# Editing a nanobody against a bacterial dehydratase

The target is bacterial 3-hydroxydecanoyl-[acyl-carrier-protein] dehydratase, an enzyme of fatty acid synthesis.

Target sequence: MKIKYEDFKKKTTFSKEEMVALTWGHLIKDPPPEGIPALPAPPLLMVDRVLSVEHTGSRGKIIAETDIHLDDWFFQCHFRHDPVKPGCLGVDAIWQLLGLYISLRGGVGSGRALGAKEVDFFGQIRPHNKVVRYEVSIRRYSHLEQQGVSMVLGDGSVFVDGEQVYQINQAKVGSFLNIRYDDYPLKSQHAIGGVMAVNRMEETI

The site lies mostly on strands, where hydrophobic L114, L144, V149, M151, L153 and F176 sit among basic R112, K117, R139, R140 and K172. A helix contributes Q146 and Q147.

Starting nanobody: QVQLVESGGGLVQAGGSLRLSCAASGSIDSELYRGWYRQAPGKQRELVAAIFALGITKYADSVKGRFTLSRDNAKNTVYLQMNSLKPEDTAVYYCNVGLEDSYWGQGTQVTVSS

Folding the sequences together gives this model.
Amino acid sequence: MKIKYEDFKKKTTFSKEEMVALTWGHLIKDPPPEGIPALPAPPLLMVDRVLSVEHTGSRGKIIAETDIHLDDWFFQCHFRHDPVKPGCLGVDAIWQLLGLYISLRGGVGSGRALGAKEVDFFGQIRPHNKVVRYEVSIRRYSHLEQQGVSMVLGDGSVFVDGEQVYQINQAKVGSFLNIRYDDYPLKSQHAIGGVMAVNRMEETI
Amino acid sequence: QVQLVESGGGLVQAGGSLRLSCAASGSIDSELYRGWYRQAPGKQRELVAAIFALGITKYADSVKGRFTLSRDNAKNTVYLQMNSLKPEDTAVYYCNVGLEDSYWGQGTQVTVSS
């Protein structure tokens, strides 16, 4: 079920179905021609649902969750005989939510995680756990229209079953118009299998 | 706190070149972008060029092909090479760094005589 882009920007909650639809380009019926910063699709999508989005001026807040399932792909390989969710996926969840925030604020273009200042892991997410909660505080959202860039700086706290397990401070994400890779679709002789699906925001003749 | 030291402005004939430098002191690990803006008398400050993470650069249309940004990470310095200068490039040029807060340099005058 698709919604208008103007209504998407006003959303403060997302169901799991809406999150998955967004990752595949099936939520917005009239998206900007430049595109919005894409979220990673399953299985790299780390967010099941968004419970709230708030913004005032350059600041904001997001609360989101994901459920834990024993058949989550990372428990099957990380690690053999020692299943534990990789902490780096919690970091990426914060970047994913910051990218979503850019999209909700009207940012366009290709999304990129740009780093973080501090990452601390206080605990672990293991197969007996039930729910992961993400709490993201936006320190600054900046729209640099002349550059075709939107940027967000924020902090993320990750909780499992009510206990904080991760803190990510000064995480950064940007969206950029007209990113171009002249070497696409070049690939090495070792890059076999699959499809190099590339989207271009601008074509040079 | 970040301090910005600008240099390289001056007077030059049309068609000439100048190289502006912006050295930053302090931590750069949370830097979102670094760039150059300019302001001519009676006009609003406008973007000239900016460099972002991942090597992404942006230029104002009026300077594309003539100006080039580069970065020397070892010196924590961004350079603006300005070639084929025109009288309309005359302005005060400001270095700008985007961290949690935005920081501005003192400005350096560039004057291009016809």
């Amino acid at each position: 079920m698709k919604i208008k882009y103007e209504d998407f920007k006003k959303k403060t909650t997302f169901s799991k179905e809406e999150m998955v639809a967004l990752t595949w380009g099936h939520l917005i019926k009239d998206p900007p021609p430049e595109g919005i910063p894409a979220l990673p699709a399953p299985p790299l999508l780390m967010v099941d649902r968004v419970l709230s989005v708030e913004h005032t001026g350059s600041r904001g807040k997001i609360i989101a969750e994901t459920d834990i399932h024993l058949d989550d792909w990372f428990f099957q390989c990380h690690f053999r005989h020692d299943p534990v969710k990789p902490g780096c996926l919690g970091v990426d969840a914060i970047w994913q939510l910051l990218g979503l925030y850019i999209s909700l604020r009207g940012g366009v273009g290709s999304g990129r995680a740009l780093g973080a200042k501090e990452v601390d892991f206080f605990g672990q997410i293991r197969p007996h756990n039930k729910v992961v909660r993400y709490e993201v505080s936006i320190r600054r959202y900046s729209h640099l229209e002349q550059q075709g860039v939107s940027m967000v700086l924020g902090d993320g706290s990750v909780f499992v079953d009510g206990e904080q397990v991760y803190q990510i401070n000064q995480a950064k994400v940007g969206s950029f118009l007209n990113i171009r890779y002249d070497d696409y679709p070049l690939k090495s002789q070792h890059a076999i299998g699959g499809v190099m699906a590339v989207n271009r925001m601008e074509e040079t003749i | 706190q970040v301090q910005l030291v600008e240099s390289g402005g001056g007077l030059v004939q049309a068609g000439g070149s100048l190289r502006l430098s912006c050295a930053a002191s302090g931590s750069i690990d949370s830097e979102l972008y670094r760039g150059w803006y300019r302001q001519a008398p009676g006009k609003q400050r406008e973007l000239v060029a900016a460099i972002f993470a991942l090597g992404i650069t942006k230029y104002a249309d009026s300077v594309k092909g003539r100006f080039t940004l580069s970065r020397d990470n070892a010196k924590n310095t961004v350079y603006l090479q300005m070639n084929s200068l025109k009288p309309e490039d005359t302005a005060v040029y400001y270095c700008n760094v985007g961290l949690e807060d935005s920081y501005w340099g003192q400005g350096t005058q560039v004057t291009v005589s016809s």

Numbering is sequential along each chain, not by an antibody scheme. All structures and binding outcomes here are computer predictions, not measurements.

## 1. A50S

What does A50S do in the binder's CDR2?

Prediction: Computed binding goes up. Alanine only grazes target Q147, whereas the serine hydroxyl hydrogen-bonds to it. Binder Y37 loses its own bond to Q147, but the exchange appears favorable. This variant becomes the incumbent, the design on which further edits are made.

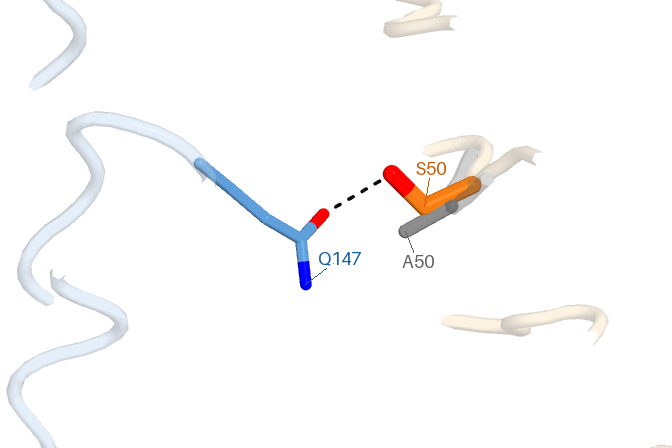
A50S beside target Q147, with the old side chain gray, the new one orange and the target blue. These views use one predicted model apiece and draw its polar contacts as dashes; some don't hold up in repeat predictions, and the text doesn't count them.

## 2. L32I+F52L+A53P

How does L32I+F52L+A53P, spanning CDR1 and CDR2, compare?

Prediction: It ranks lower, and the incumbent stays. In a shifted pose, leucine at 52 keeps target V149 and F176 but loses the phenyl ring's contacts with L144, Q147 and M151. Binder I32 trades target L114 and K172 for L144, while P53 rests against L114 and F176. Reduced coverage at 52 is a plausible cause, though the edits are not separated.

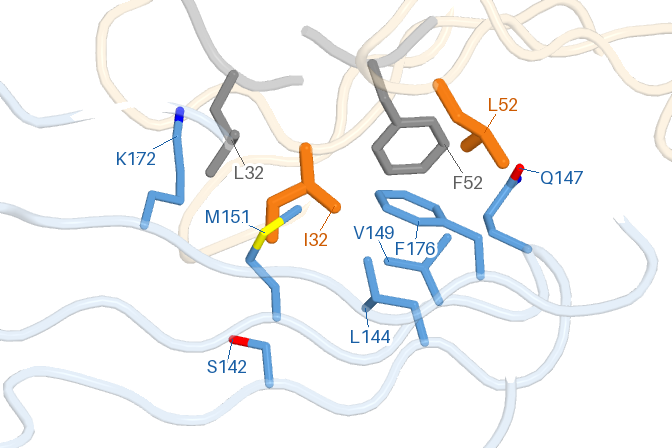
F52L and L32I among target L144, V149, M151, K172 and F176.

## 3. L32R+Y33M+L99I

What follows from L32R+Y33M+L99I in CDR1 and CDR3?

Prediction: The variant is a far poorer predicted binder, with no reliable placement on the target. In the incumbent, L32 lies against target L114, M151 and K172, Y33 hydrogen-bonds to Q147, and L99 touches M151. Arginine may suit the hydrophobic and basic surroundings of 32 badly, but any of these edits could contribute.

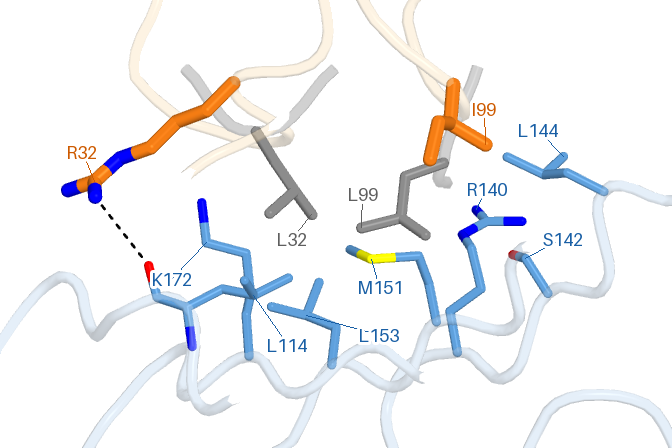
L99I and L32R with target L114, R140, S142, M151 and K172.

## 4. F52Y

Does adding a hydroxyl to CDR2 through F52Y matter?

Prediction: Computed binding goes down. Binder F52 nestles among target L144, Q147, V149, M151 and F176, while the tyrosine variant's pose is uncertain. Burying a hydroxyl in this largely nonpolar patch may be costly.

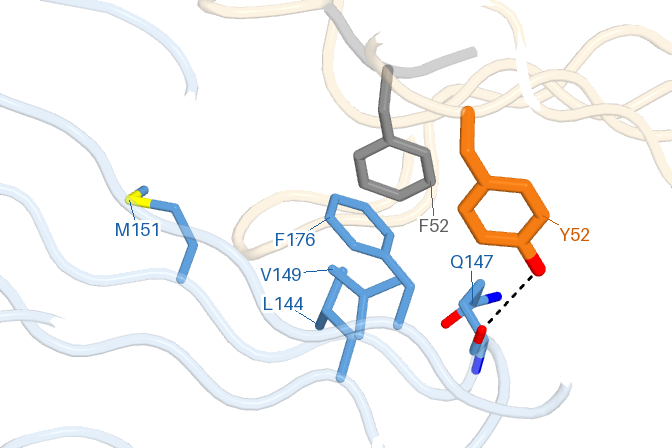
F52Y with target L144, Q147, V149, M151 and F176.

## 5. F52T

And F52T, a smaller side chain in the same place?

Prediction: It is far inferior by the score. No dependable pose emerges, so its contacts are unknown. Threonine is probably too short and polar to cover the patch that the ring spans.

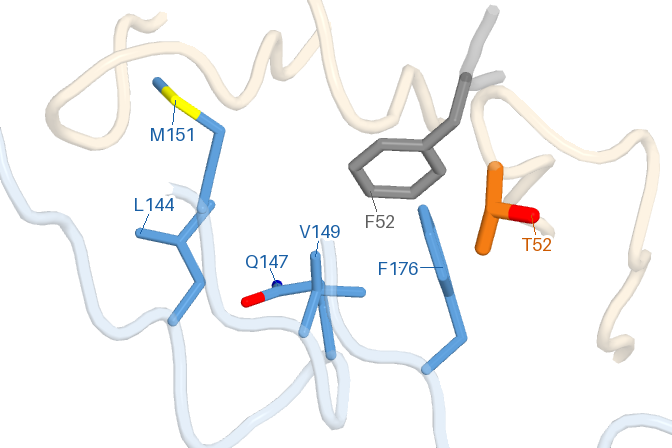
F52T with target L144, Q147, V149, M151 and F176.

## 6. S30N+E31I+L32M

How does rewriting CDR1 with S30N+E31I+L32M turn out?

Prediction: The variant ranks higher and becomes the incumbent. The pose shifts, and where serine had no stable partner, N30 hydrogen-bonds to target Q170 and K172. Position 31 gives up a salt bridge to target K117 and gains a backbone hydrogen bond to K172. Flexible M32 keeps target M151 and K172 and exchanges L114 for L153. The new bonds may outweigh the lost charge pair, but the credit belongs to the edits jointly.

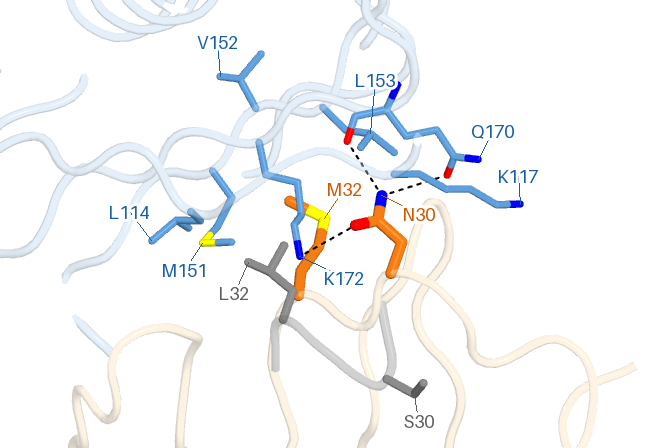
L32M and S30N near target M151, L153, Q170 and K172.

## 7. M32E

What happens when M32E puts an acid in CDR1?

Prediction: This is a poorer predicted binder. Glutamate forms a salt bridge with target R140 and still meets M151, but no longer lies against L153 or K172. Binder N30 also loses hydrogen bonds to K172 and the Q170 backbone. The charge pair apparently cannot repay these losses.

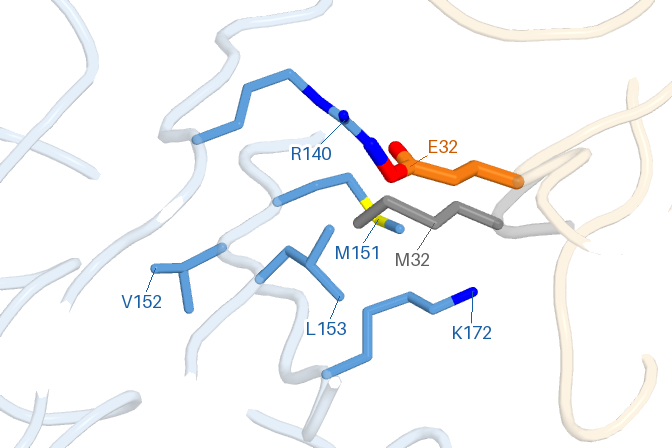
M32E with target R140, M151, L153 and K172.

## 8. S50H

Where does S50H in CDR2 rank?

Prediction: It ranks lower than the incumbent. Histidine preserves the hydrogen bond to target Q147, yet binder L47 loses its backbone bond to Q146, and binder D101 its salt bridge to R140. The larger ring may disturb how the nanobody sits.

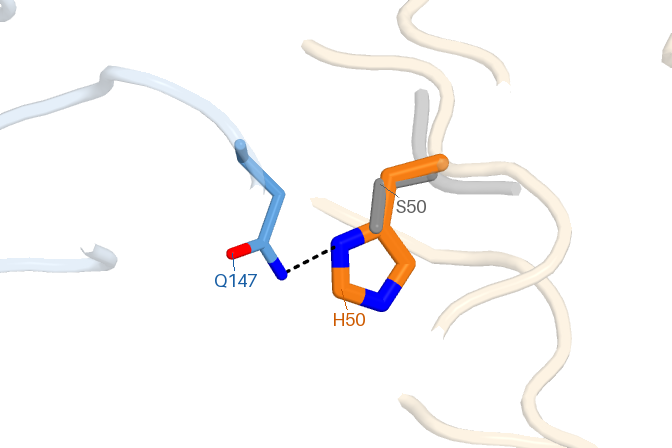
S50H beside target Q147.

## 9. S50A+K58V+D101E

What is the effect of S50A+K58V+D101E across CDR2 and CDR3?

Prediction: Computed binding falls. Each edited position loses a polar link: 50 its hydrogen bond to target Q147, 58 its bond to the L177 backbone, and 101 its salt bridge with R140. Valine still touches Q147. Which loss matters most is unresolved.

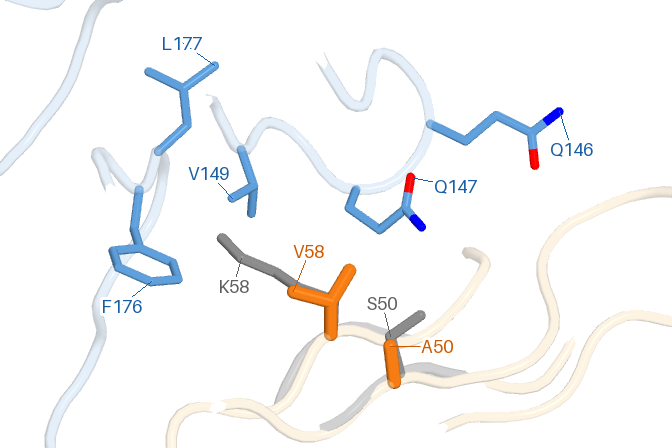
K58V and S50A near target Q147, V149 and L177.

## 10. L54F

How does an aromatic ring fare in CDR2 with L54F?

Prediction: The variant is inferior by the score. Leucine and phenylalanine both lean on target R112 and L114, so the contacts do not explain the difference.

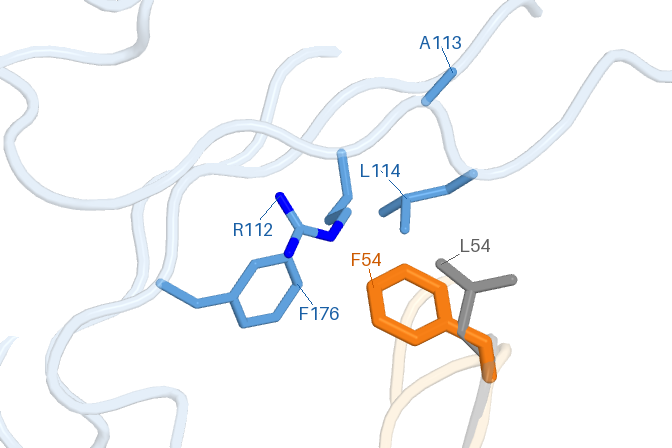
L54F with target R112, A113, L114 and F176.

## 11. S102D

What happens when S102D puts an acid in CDR3?

Prediction: The result is a better predicted binder, and the edit is carried forward. Serine had no lasting contact, but aspartate forms a salt bridge with target R140, taking over from binder D101. Binder Y33 gains a hydrogen bond to R140, while E100 loses its backbone bond there. Position 102 may offer a carboxylate a better approach to this arginine.

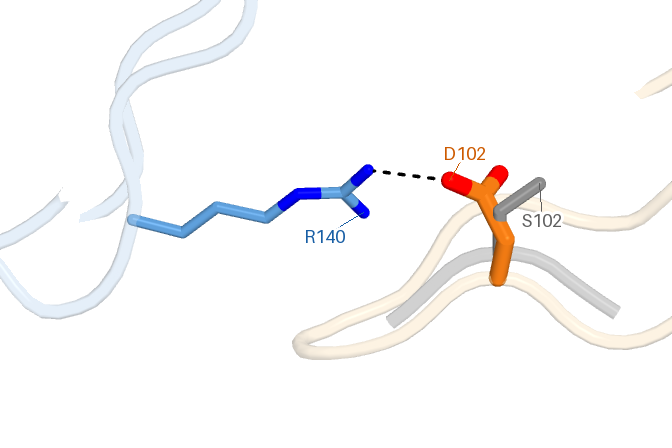
S102D beside target R140.

## 12. F52T

How does F52T behave with the current CDR1 and CDR3?

Prediction: Computed binding drops steeply. Threonine retains only target F176 from the ring's partners. The pose shifts, with binder M32 reaching target L114, L144 and V149, and CDR1 losing hydrogen bonds involving Q170 and K172. This suggests that F52 helps position the whole nanobody.

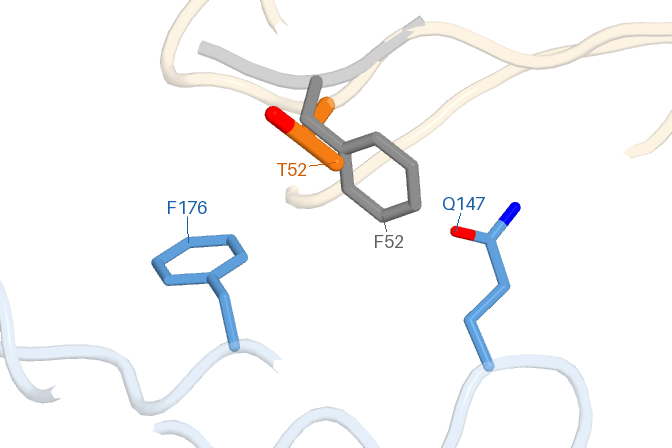
F52T near target Q147 and F176, with the old binder laid onto the new pose.

## 13. S50K

What about the long, positive side chain of S50K in CDR2?

Prediction: It ranks far lower. Lysine still hydrogen-bonds to target Q147 and also lies against it, but binder framework residue L47 loses its packing and backbone bond with Q146. As with histidine, bulk may unsettle the neighbors, and positive charge could add a penalty at this basic site.

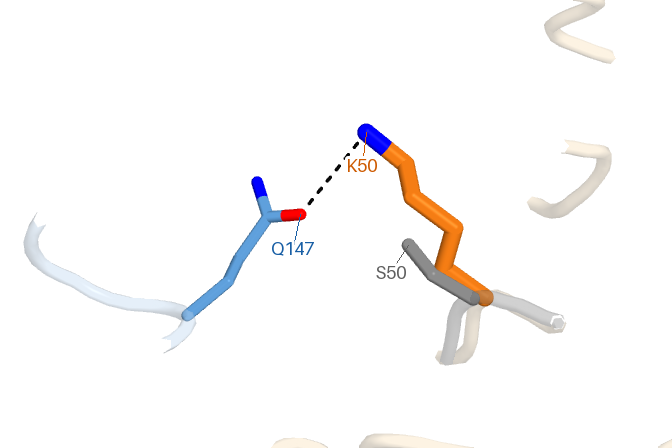
S50K beside target Q147.

## 14. Y33W+S50A+L54Q

How do CDR1 and CDR2 respond to Y33W+S50A+L54Q?

Prediction: The combination is a poorer predicted binder. Tryptophan meets target R140, S142 and M151 but lacks tyrosine's hydrogen bond to R140. Alanine loses the bond to target Q147, and framework bonds to Q146 and Q147 disappear too. Binder Q54 adds a bond to the target A113 backbone, seemingly too little to compensate.

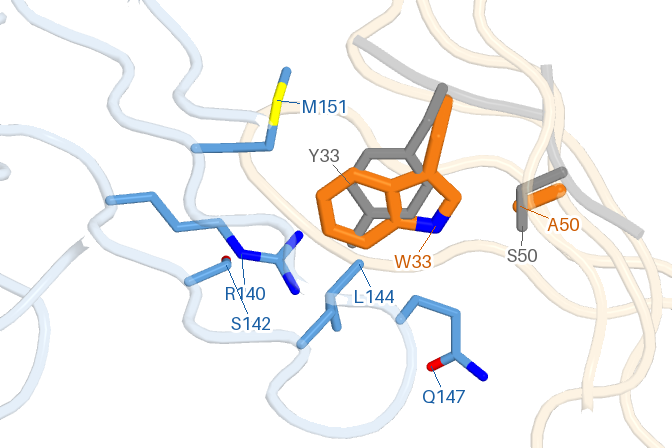
Y33W and S50A with target R140, S142, Q147 and M151.

## 15. D101E

Does lengthening a CDR3 acid with D101E make a difference?

Prediction: Computed binding is essentially unchanged, and the incumbent stays. Either acid only brushes target R140, probably because binder D102 now supplies the salt bridge.

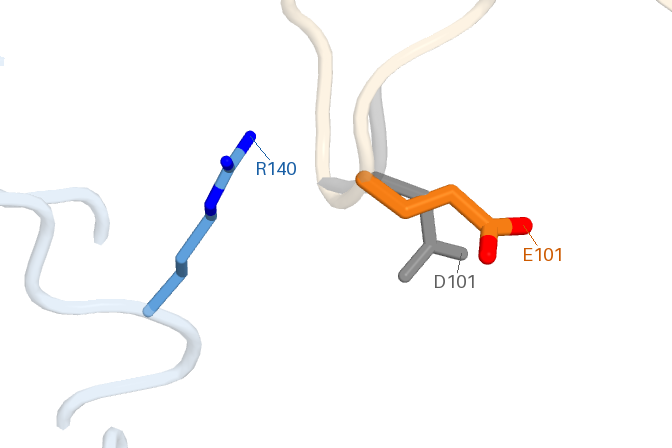
D101E beside target R140.

## 16. N30G+G98M+D101H

What comes of N30G+G98M+D101H in CDR1 and CDR3?

Prediction: The variant ranks lower. Glycine forfeits asparagine's hydrogen bonds to target Q170 and K172. Binder M98 gains packing against target R140, S142 and M151, perhaps displacing Y33, which loses its contacts with R140 and M151. Position 101 remains marginal. The losses may outweigh the added packing, though no edit can be singled out.

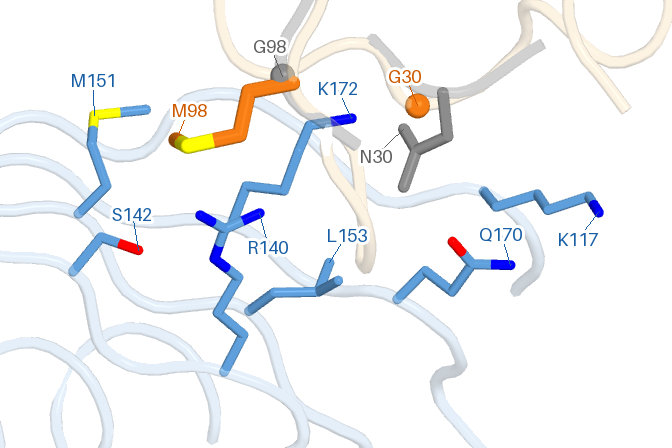
N30G and G98M with target R140, M151, Q170 and K172.

## What the predictions favor

The best design is S30N+E31I+L32M+A50S+S102D, a far better predicted binder than the start, with a confidently modelled interface.

Final sequence: QVQLVESGGGLVQAGGSLRLSCAASGSIDNIMYRGWYRQAPGKQRELVASIFALGITKYADSVKGRFTLSRDNAKNTVYLQMNSLKPEDTAVYYCNVGLEDDYWGQGTQVTVSS

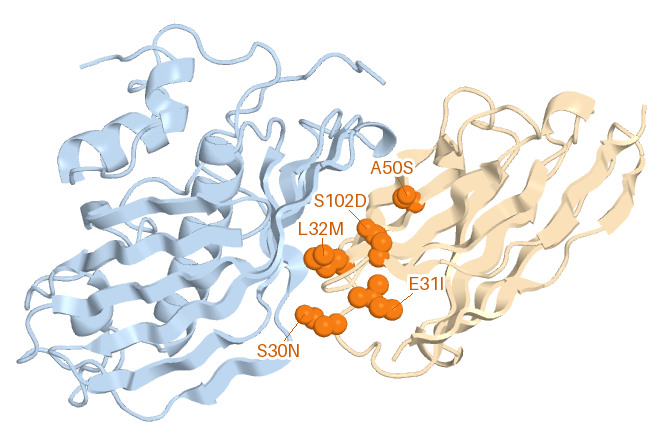
The final complex, target pale blue and binder pale orange, with side chains that differ from the start as orange spheres.

The predictions favor a hydrophobic center with polar partners around it. Phenylalanine at binder position 52 covers the target patch of L144, V149, M151 and F176. Small, polar serine at 50 bonds to target Q147 and appears to leave room for framework Y37 and L47. Leucine is preferred to phenylalanine at 54.

In CDR1, N30, I31 and M32 are favored as a set, combining hydrogen bonds to target Q170 and K172 with nonpolar packing on M151 and L153. Target R140 is served by an acid at binder 102 together with Y33; with D102 present, either acid suits 101.

The predictions argue against shrinking 52 or adding a hydroxyl to it, against bulky or positive side chains at 50, and against glutamate at 32. A new salt bridge or hydrogen bond should be weighed against the contacts it displaces.